# Mutating a nanobody against RsfS

The target is ribosomal silencing factor RsfS: MNKTAEKQALIDKIVEAIQDVKGEDIMIFDLSNIENSVAETFVICSGNSNTQVAALAGSVEKKVRNELHDRPWHVEGAENAMWVLVDYVSVVVHIFQKQVREYYDIEELWGDAVITRIENE

The starting nanobody, numbered sequentially along its chain, is: QVQLQESGGGLVQPGGSLRLSCAASGDISSFNMMGWYRQSPGKQRELVATIIPGGYAAHVYSVKGRFTISRENAKNAWYLQMNSLKPEDTGVYYCHASADPDDESWGQGTQVTVSS

Predicted starting complex, target first:
């Protein structure tokens, strides 16, 4: 499987893991055309509480490990679970409590990205 | 507990450059964002640029290509390099660090004036 197909499989499993725990407002930011970007893709979602944010992060890690045999290079923010980063190098997962996401207006910060929104249905 | 101090503001002609510095004293290891806001006369304070978890820099659209935020971990400091300055960039620039909306620190501000 080439690197593009491997990245898409990773993105698909991350989204599936988020949906399993009813994560909300799922967005995929394609950063591949931005020069000097360290990551190629952000996957962003929200939870309603620190408990749900922690569950979202755990679901992502478990599903990716079990089904793709991959582990994050770095996980940040899990202790207070207000904004958790799960870093797979080419794809970085950002999991927010809703109020934190609204406060920082993340969509505006990355407005040069090609954005795909995943609908809740 | 965390104190932030800006420096580097001043008067500059349009098209000019300034470099702002923010030095932090105290423990900022729990903070998720470290960045710069500005406040123009008669307007609300607005985000300019920030460093988010993972060390990624983000800039608002109005300053992309002209301003660059950077961080120097060894000095517990971050910087805003401002190039191609315009009169609309005039304002008080504040450095900012936060763990969440209820746990944040602000500098006292440094004036940037862009005028011919």
């Amino acid at each position: 499987m080439n690197k593009t197909a491997e990245k898409q499989a990773l993105i698909d499993k991350i989204v599936e893991a988020i949906q399993d725990v009813k994560g909300e407002d799922i967005m995929i930011f394609d950063l591949s055309n931005i020069e000097n970007s360290v990551a190629e893709t952000f996957v962003i979602c929200s939870g309603n509480s620190n408990t749900q944010v922690a569950a979202l992060a755990g679901s992502v890690e478990k599903k990716v490990r079990n089904e793709l045999h991959d582990r994050p290079w770095h996980v940040e923010g899990a202790e207070n679970a207000m904004w958790v980063l799960v870093d797979y190098v080419s794809v970085v997962v950002h999991i927010f409590q809703k109020q934190v996401r609204e406060y920082y207006d993340i969509e505006e910060l990355w407005g040069d990205a090609v954005i795909t929104r995943i609908e809740n249905e | 507990q965390v104190q932030l101090q800006e420096s580097g503001g001043g008067l500059v002609q349009p098209g000019g450059s300034l470099r702002l510095s923010c030095a932090a004293s105290g423990d900022i290891s729990s903070f998720n964002m470290m960045g710069w806001y500005r406040q123009s006369p008669g307007k609300q304070r607005e985000l300019v640029a920030t460093i988010i978890p993972g060390g990624y820099a983000a800039h608002v659209y109005s300053v992309k290509g002209r301003f660059t935020i950077s961080r120097e971990n060894a000095k517990n400091a971050w910087y805003l390099q401002m190039n191609s300055l315009k009169p609309e960039d005039t304002g008080v620039y504040y450095c900012h660090a936060s763990a969440d909306p209820d746990d944040e620190s602000w500098g006292q501000g440094t004036q940037v004036t862009v005028s011919s």

All structures and outcomes here are computed predictions, not measurements.

## The CDR2 loop and its neighbours

The first design introduces T50L/P53S/Y56I into CDR2. The starting nanobody, our reference, has no reliable pose, so its contacts are unknown. Judged against it, the mutations confer diminished predicted binding. The variant also lacks a dependable pose, so contacts cannot explain the loss.

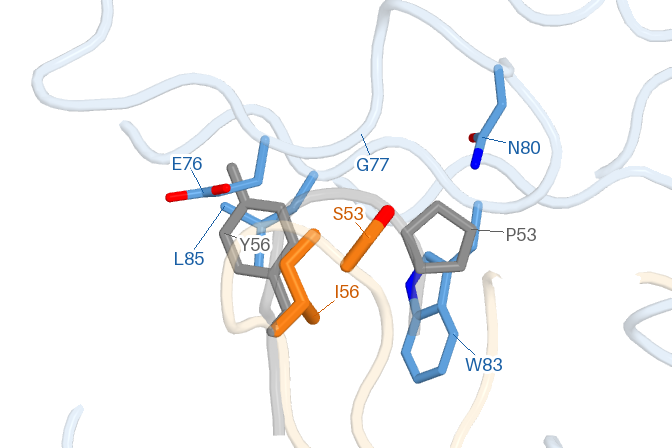
Y56I/P53S, with the old binder laid onto the new pose, showing old side chains in gray, new ones in orange, and target Glu76, Gly77, Asn80, Trp83 and Leu85 in blue. In every panel, a dashed line is a polar contact in that particular model; the description keeps to bonds found in a majority of the models.

The I52L/P53L/A99G variant changes CDR2 and CDR3, again at residues without known partners. It is predicted to be a weaker binder than the reference. Its placement stays uncertain, as does the cause.

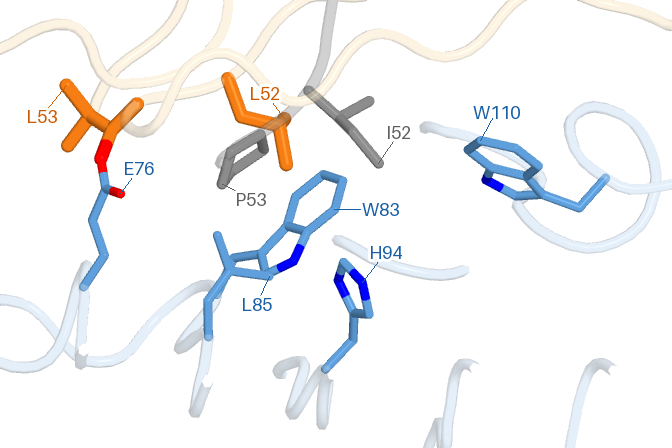
P53L/I52L with target Glu76, Trp83, Leu85, His94 and Trp110.

M33F/P53V/E104D alters one residue in each CDR of the same unplaced reference. The modelled interaction gains strength, and this design becomes the reference. A pose now emerges: Phe33 lies against target Trp83, Tyr104 and Leu109, Val53 meets target Glu76 and Trp83, and Asp104 hydrogen-bonds to target Tyr103. This comparison cannot apportion credit among the three.

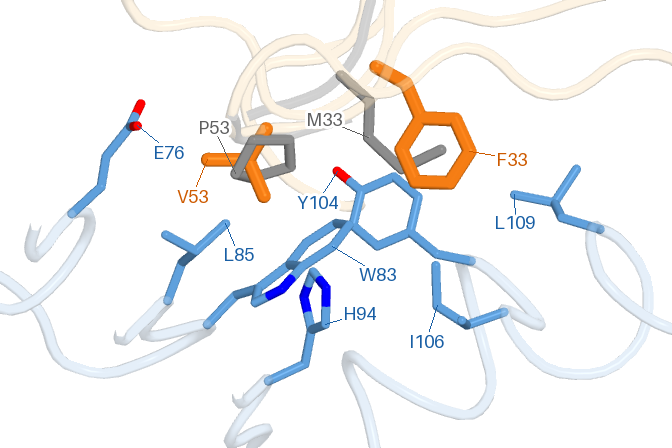
P53V/M33F with target Glu76, Trp83, Tyr104 and Leu109.

V53G removes the side chain resting on target Glu76 and Trp83. The variant is predicted to bind far less avidly than the reference. No reliable pose remains, probably because glycine gives up that packing and loosens the loop.

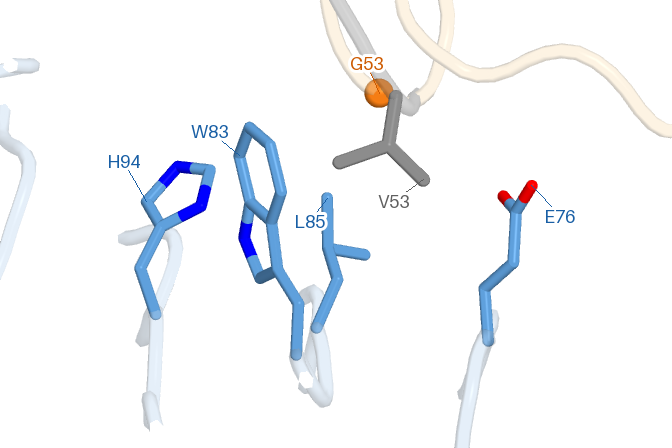
V53G, laid onto the earlier pose, with target Glu76, Trp83, Leu85 and His94.

A57P replaces a CDR2 alanine that only grazes target Trp110. Applied to the reference, it is predicted to be detrimental to binding, and the pose becomes uncertain. With so little contact to lose, the likelier cause is proline's constraint on the backbone.

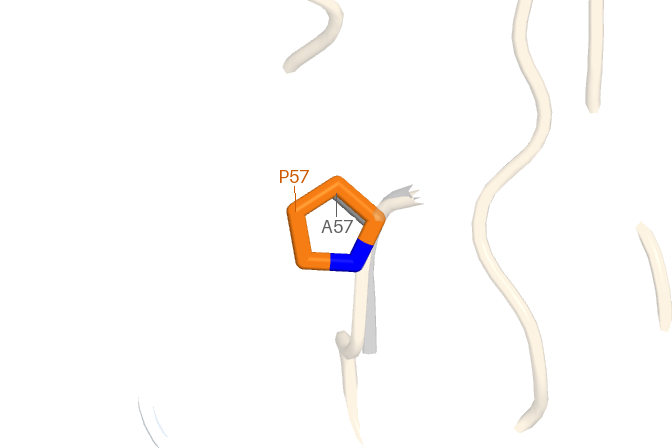
A57P, laid onto the earlier pose, with no target residue close enough to draw.

## Around the target's aromatic residues

I52L/S98K/P101Y spans CDR2 and CDR3. Ile52 sits against target Trp83 and Trp110, Ser98 touches and hydrogen-bonds to target Tyr104, and Pro101 leans on target Tyr103 and Tyr104. Predicted binding worsens greatly relative to the reference, with no trustworthy pose. Larger or differently branched residues may fit these rings poorly, though no single mutation can be blamed.

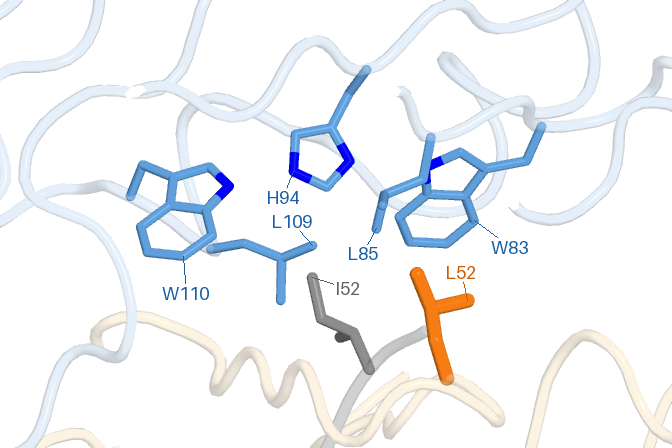
I52L with target Trp83, Leu85, His94, Leu109 and Trp110.

V53M/Y56W/P101S changes the packing residues Val53 and Pro101 along with Tyr56, which contacts target Val38, Ala39, Phe42 and Val92 and hydrogen-bonds to target Asp87. Judged against the reference, the combination diminishes predicted binding. The nanobody is no longer reliably placed, perhaps through extra bulk in CDR2 or lost proline packing in CDR3.

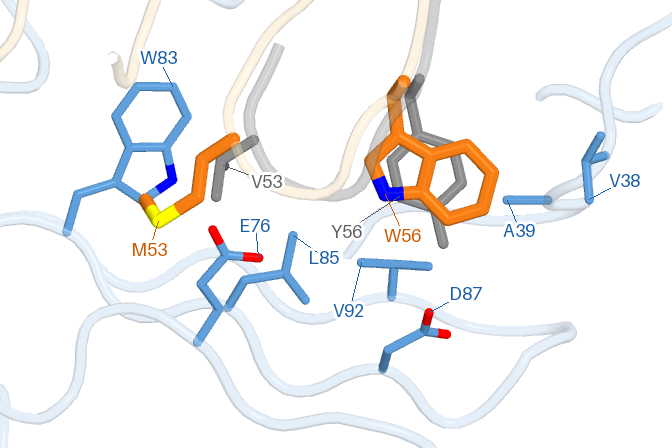
Y56W/V53M with target Val38, Ala39, Glu76, Trp83, Asp87 and Val92.

## CDR1 and target Tyr104

The F33V variant shrinks the residue that touches target Trp83, Tyr104 and Leu109. It is predicted to be a weaker binder than the reference, and its pose is unresolved. A short, branched valine may not reach this surface.

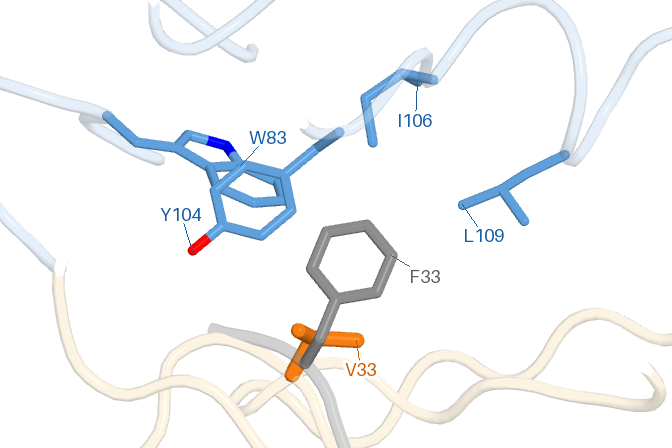
F33V, laid onto the earlier pose, with target Trp83, Tyr104, Ile106 and Leu109.

F33M exchanges the same ring for the original methionine. The modelled interaction gains a great deal of strength, making this the reference. Met33 touches only target Tyr104, but Asn32 gains a hydrogen bond to that tyrosine and Tyr56 now reaches target Trp110. A long, flexible side chain may preserve contact while letting its neighbours settle. The earlier gain thus appears to have come from P53V, E104D or both, despite Phe33.

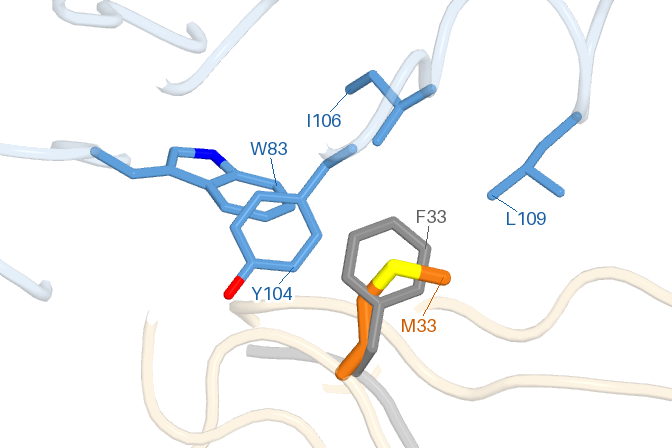
F33M with target Trp83, Tyr104, Ile106 and Leu109.

## CDR2 and CDR3 near target Glu76 and Tyr103

V53R/Y56F/D100G changes three contacting residues. Val53 lies against target Glu76, Trp83 and Leu85, Tyr56 combines hydrophobic packing with its bond to target Asp87, and Asp100 has a backbone hydrogen bond to target Tyr104. The variant is expected to bind more avidly than the reference, and replaces it.

Arg53 keeps valine's partners and adds a salt bridge to target Glu76. Phe56 gives up target Asp87 and Val38 but retains the other hydrophobic contacts. Gly100 preserves the backbone bond, and Asp102 gains one to target Tyr103. Better charge complementarity with an acidic target is a plausible reason, although the mutations are not tested separately.

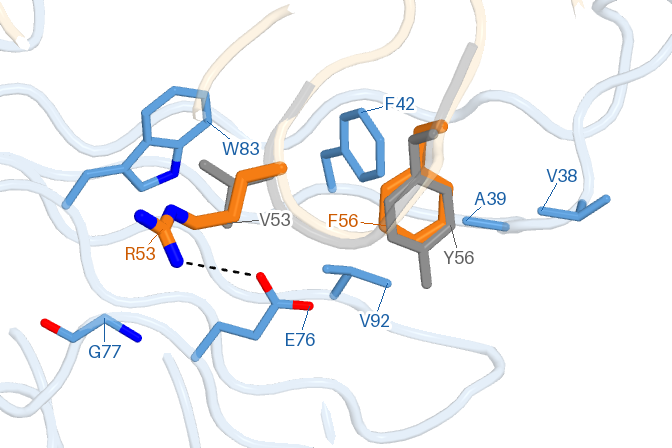
Y56F/V53R with target Ala39, Phe42, Glu76, Trp83 and Val92.

T50W/R53F/D102Q replaces Thr50, which touches target Leu109, the salt-bridging Arg53, and Asp102, with its backbone bond to target Tyr103. Applied to the reference, it is predicted to be highly detrimental, leaving no credible pose. Crowding by tryptophan and loss of the charge pair could both contribute.

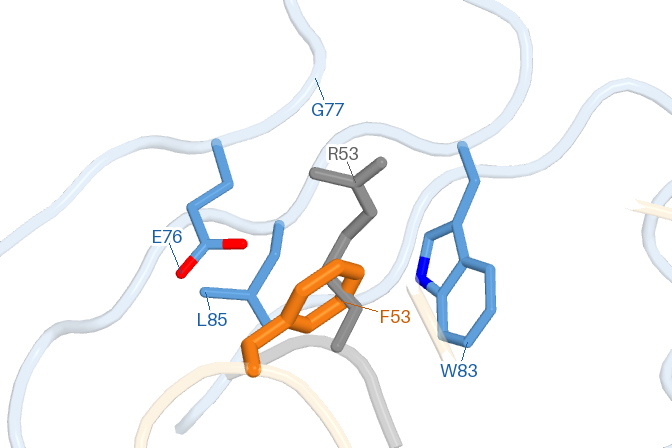
R53F, laid onto the earlier pose, with target Glu76, Gly77, Trp83 and Leu85.

D103S alters a CDR3 aspartate that only brushes target Tyr103. Predicted binding holds about level, and the reference is kept. Ser103 finds no steady partner and Asp102 loses its backbone bond, suggesting that neither contact contributes much.

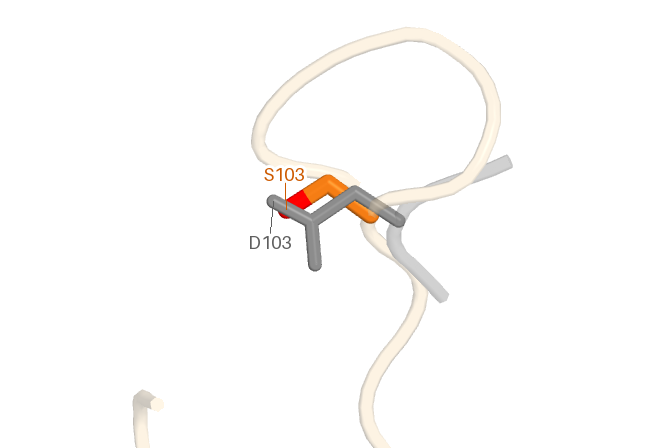
D103S, with no target residue close enough to draw.

G54E adds a side chain where CDR2 skims target Glu76 and Leu85. Judged against the reference, it confers greatly diminished predicted binding. Glu54 presses against target His74 and Asp87, bringing its negative charge close to target Glu76 and Asp87. Repulsion probably outweighs the added packing, and glycine's backbone freedom may also matter.

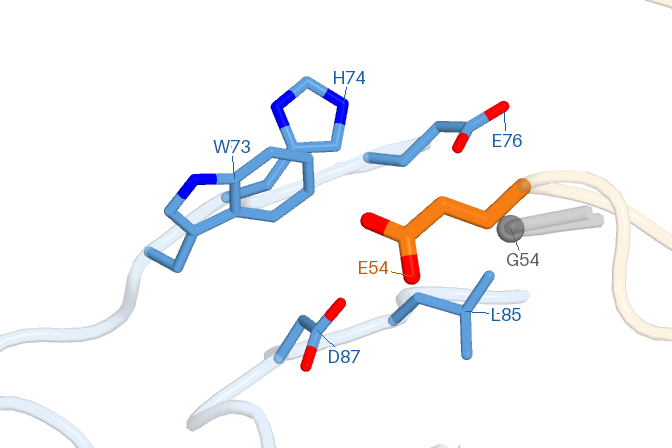
G54E with target Trp73, His74, Glu76, Leu85 and Asp87.

## Position 53 and the surrounding loops

The M33I/R53K/F56M variant changes Met33 on target Tyr104, Arg53 at target Glu76, and Phe56 on target Ala39, Phe42, Leu85, Val92 and Trp110. It is predicted to be a weaker binder than the reference. Ile33 keeps its partner, while Lys53 still packs but trades the salt bridge for a hydrogen bond to the backbone of target Trp83. Met56 reaches only target Phe42 and Trp110. The lost charge pair and thinner packing are plausible causes.

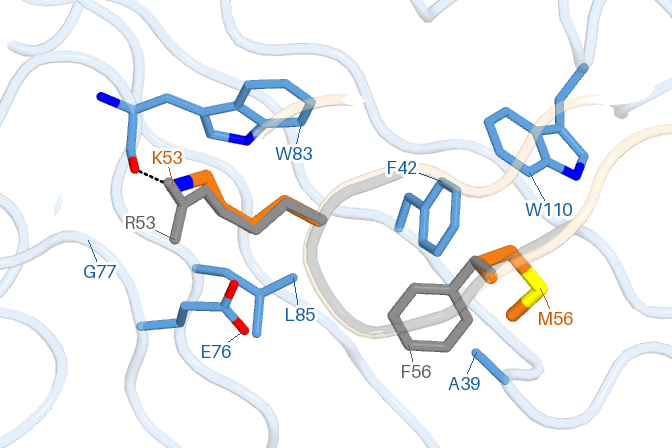
F56M/R53K with target Ala39, Phe42, Glu76, Trp83, Leu85 and Trp110.

M33Y/R53H/G100I replaces the salt-bridging arginine and two residues that contact target Tyr104. The modelled interaction loses strength against the reference. Tyr33 and Ile100 maintain those contacts, but His53 bonds to the backbone of target Trp83 and forms no salt bridge. Phe56 also loses target Ala39, and Pro101 loses target Met82, suggesting a subtly shifted fit.

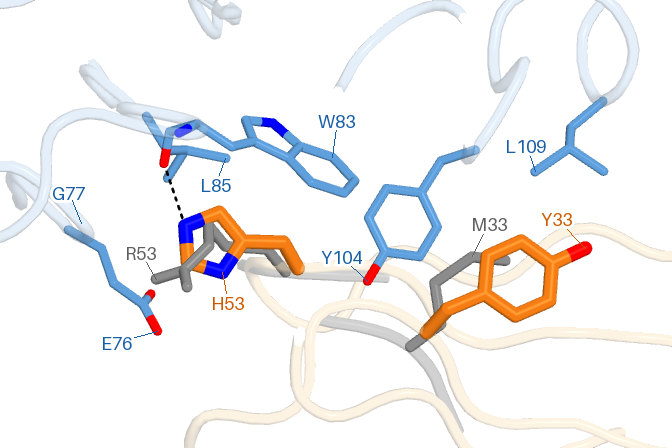
R53H/M33Y with target Glu76, Trp83, Leu85, Tyr104 and Leu109.

R53D/P101L/D102E changes Arg53, paired with target Glu76, Pro101, nestled against target Met82, Val100 and Tyr104, and Asp102, bonded to target Tyr103. The variant is expected to bind far less avidly than the reference and cannot be placed reliably. Asp53 would likely repel target Glu76, while losing proline may reshape CDR3.

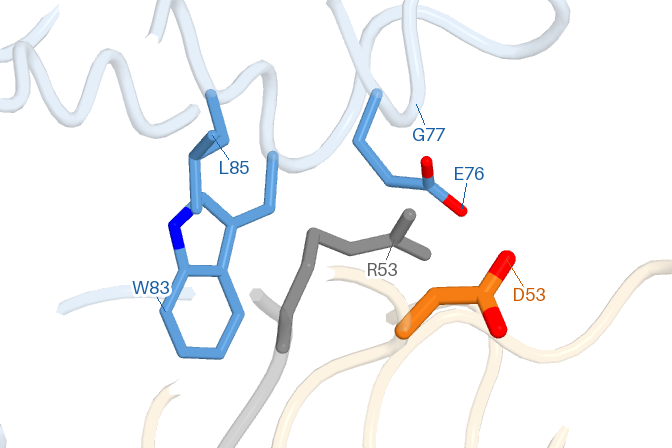
R53D with target Glu76, Gly77, Trp83 and Leu85.

I52M/R53I/D102I again replaces Arg53 and Asp102, together with Ile52, which contacts target Trp83, Ile106 and Trp110. Applied to the reference, it is predicted to be severely detrimental, and no dependable pose survives. Isoleucine cannot supply the salt bridge, and methionine may fit less snugly against the tryptophans, but these effects cannot be separated.

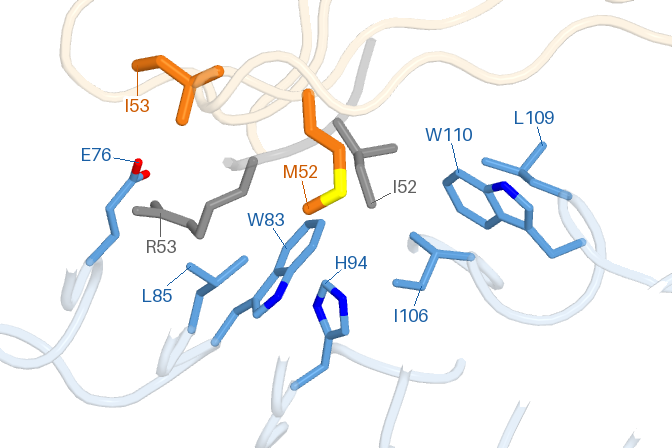
I52M/R53I, laid onto the earlier pose, with target Glu76, Trp83, Ile106 and Trp110.

## The whole interface

The best design carries P53R/Y56F/D100G/E104D relative to the start. It has a confidently modelled interface and far better predicted binding.

Its sequence is: QVQLQESGGGLVQPGGSLRLSCAASGDISSFNMMGWYRQSPGKQRELVATIIRGGFAAHVYSVKGRFTISRENAKNAWYLQMNSLKPEDTGVYYCHASAGPDDDSWGQGTQVTVSS

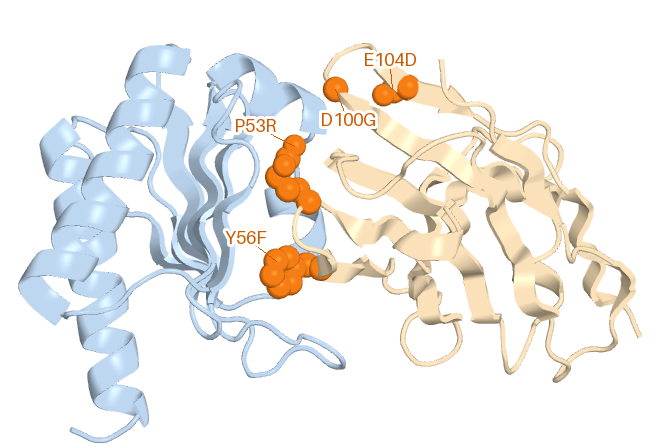
The final complex, with the target pale blue, the binder pale orange, and side chains that differ from the start as orange spheres.

The predictions favor a CDR2 that covers the target's hydrophobic surface, with branched Ile52 against target Trp83 and Trp110 and aromatic Phe56 against target Phe42, Leu85 and Val92. Position 53 appears to need a side chain that packs on target Trp83. Arginine does this while pairing with target Glu76, which neither lysine nor histidine achieves in the designs tried.

Target Tyr104 is the other focus, engaged by Asn32, flexible Met33, small polar Ser98, a backbone bond from Gly100, and Pro101. Nearby, Asp104 hydrogen-bonds to target Tyr103, while framework Lys64, never varied, forms a salt bridge with target Asp112. Binder position 103 tolerates serine.

Single mutations argue against phenylalanine or valine at binder position 33, glycine at 53, glutamate at 54 and proline at 57. Combined mutations suggest, less certainly, avoiding negative charge at 53 and leaving Thr50, Ile52 and Pro101 in place.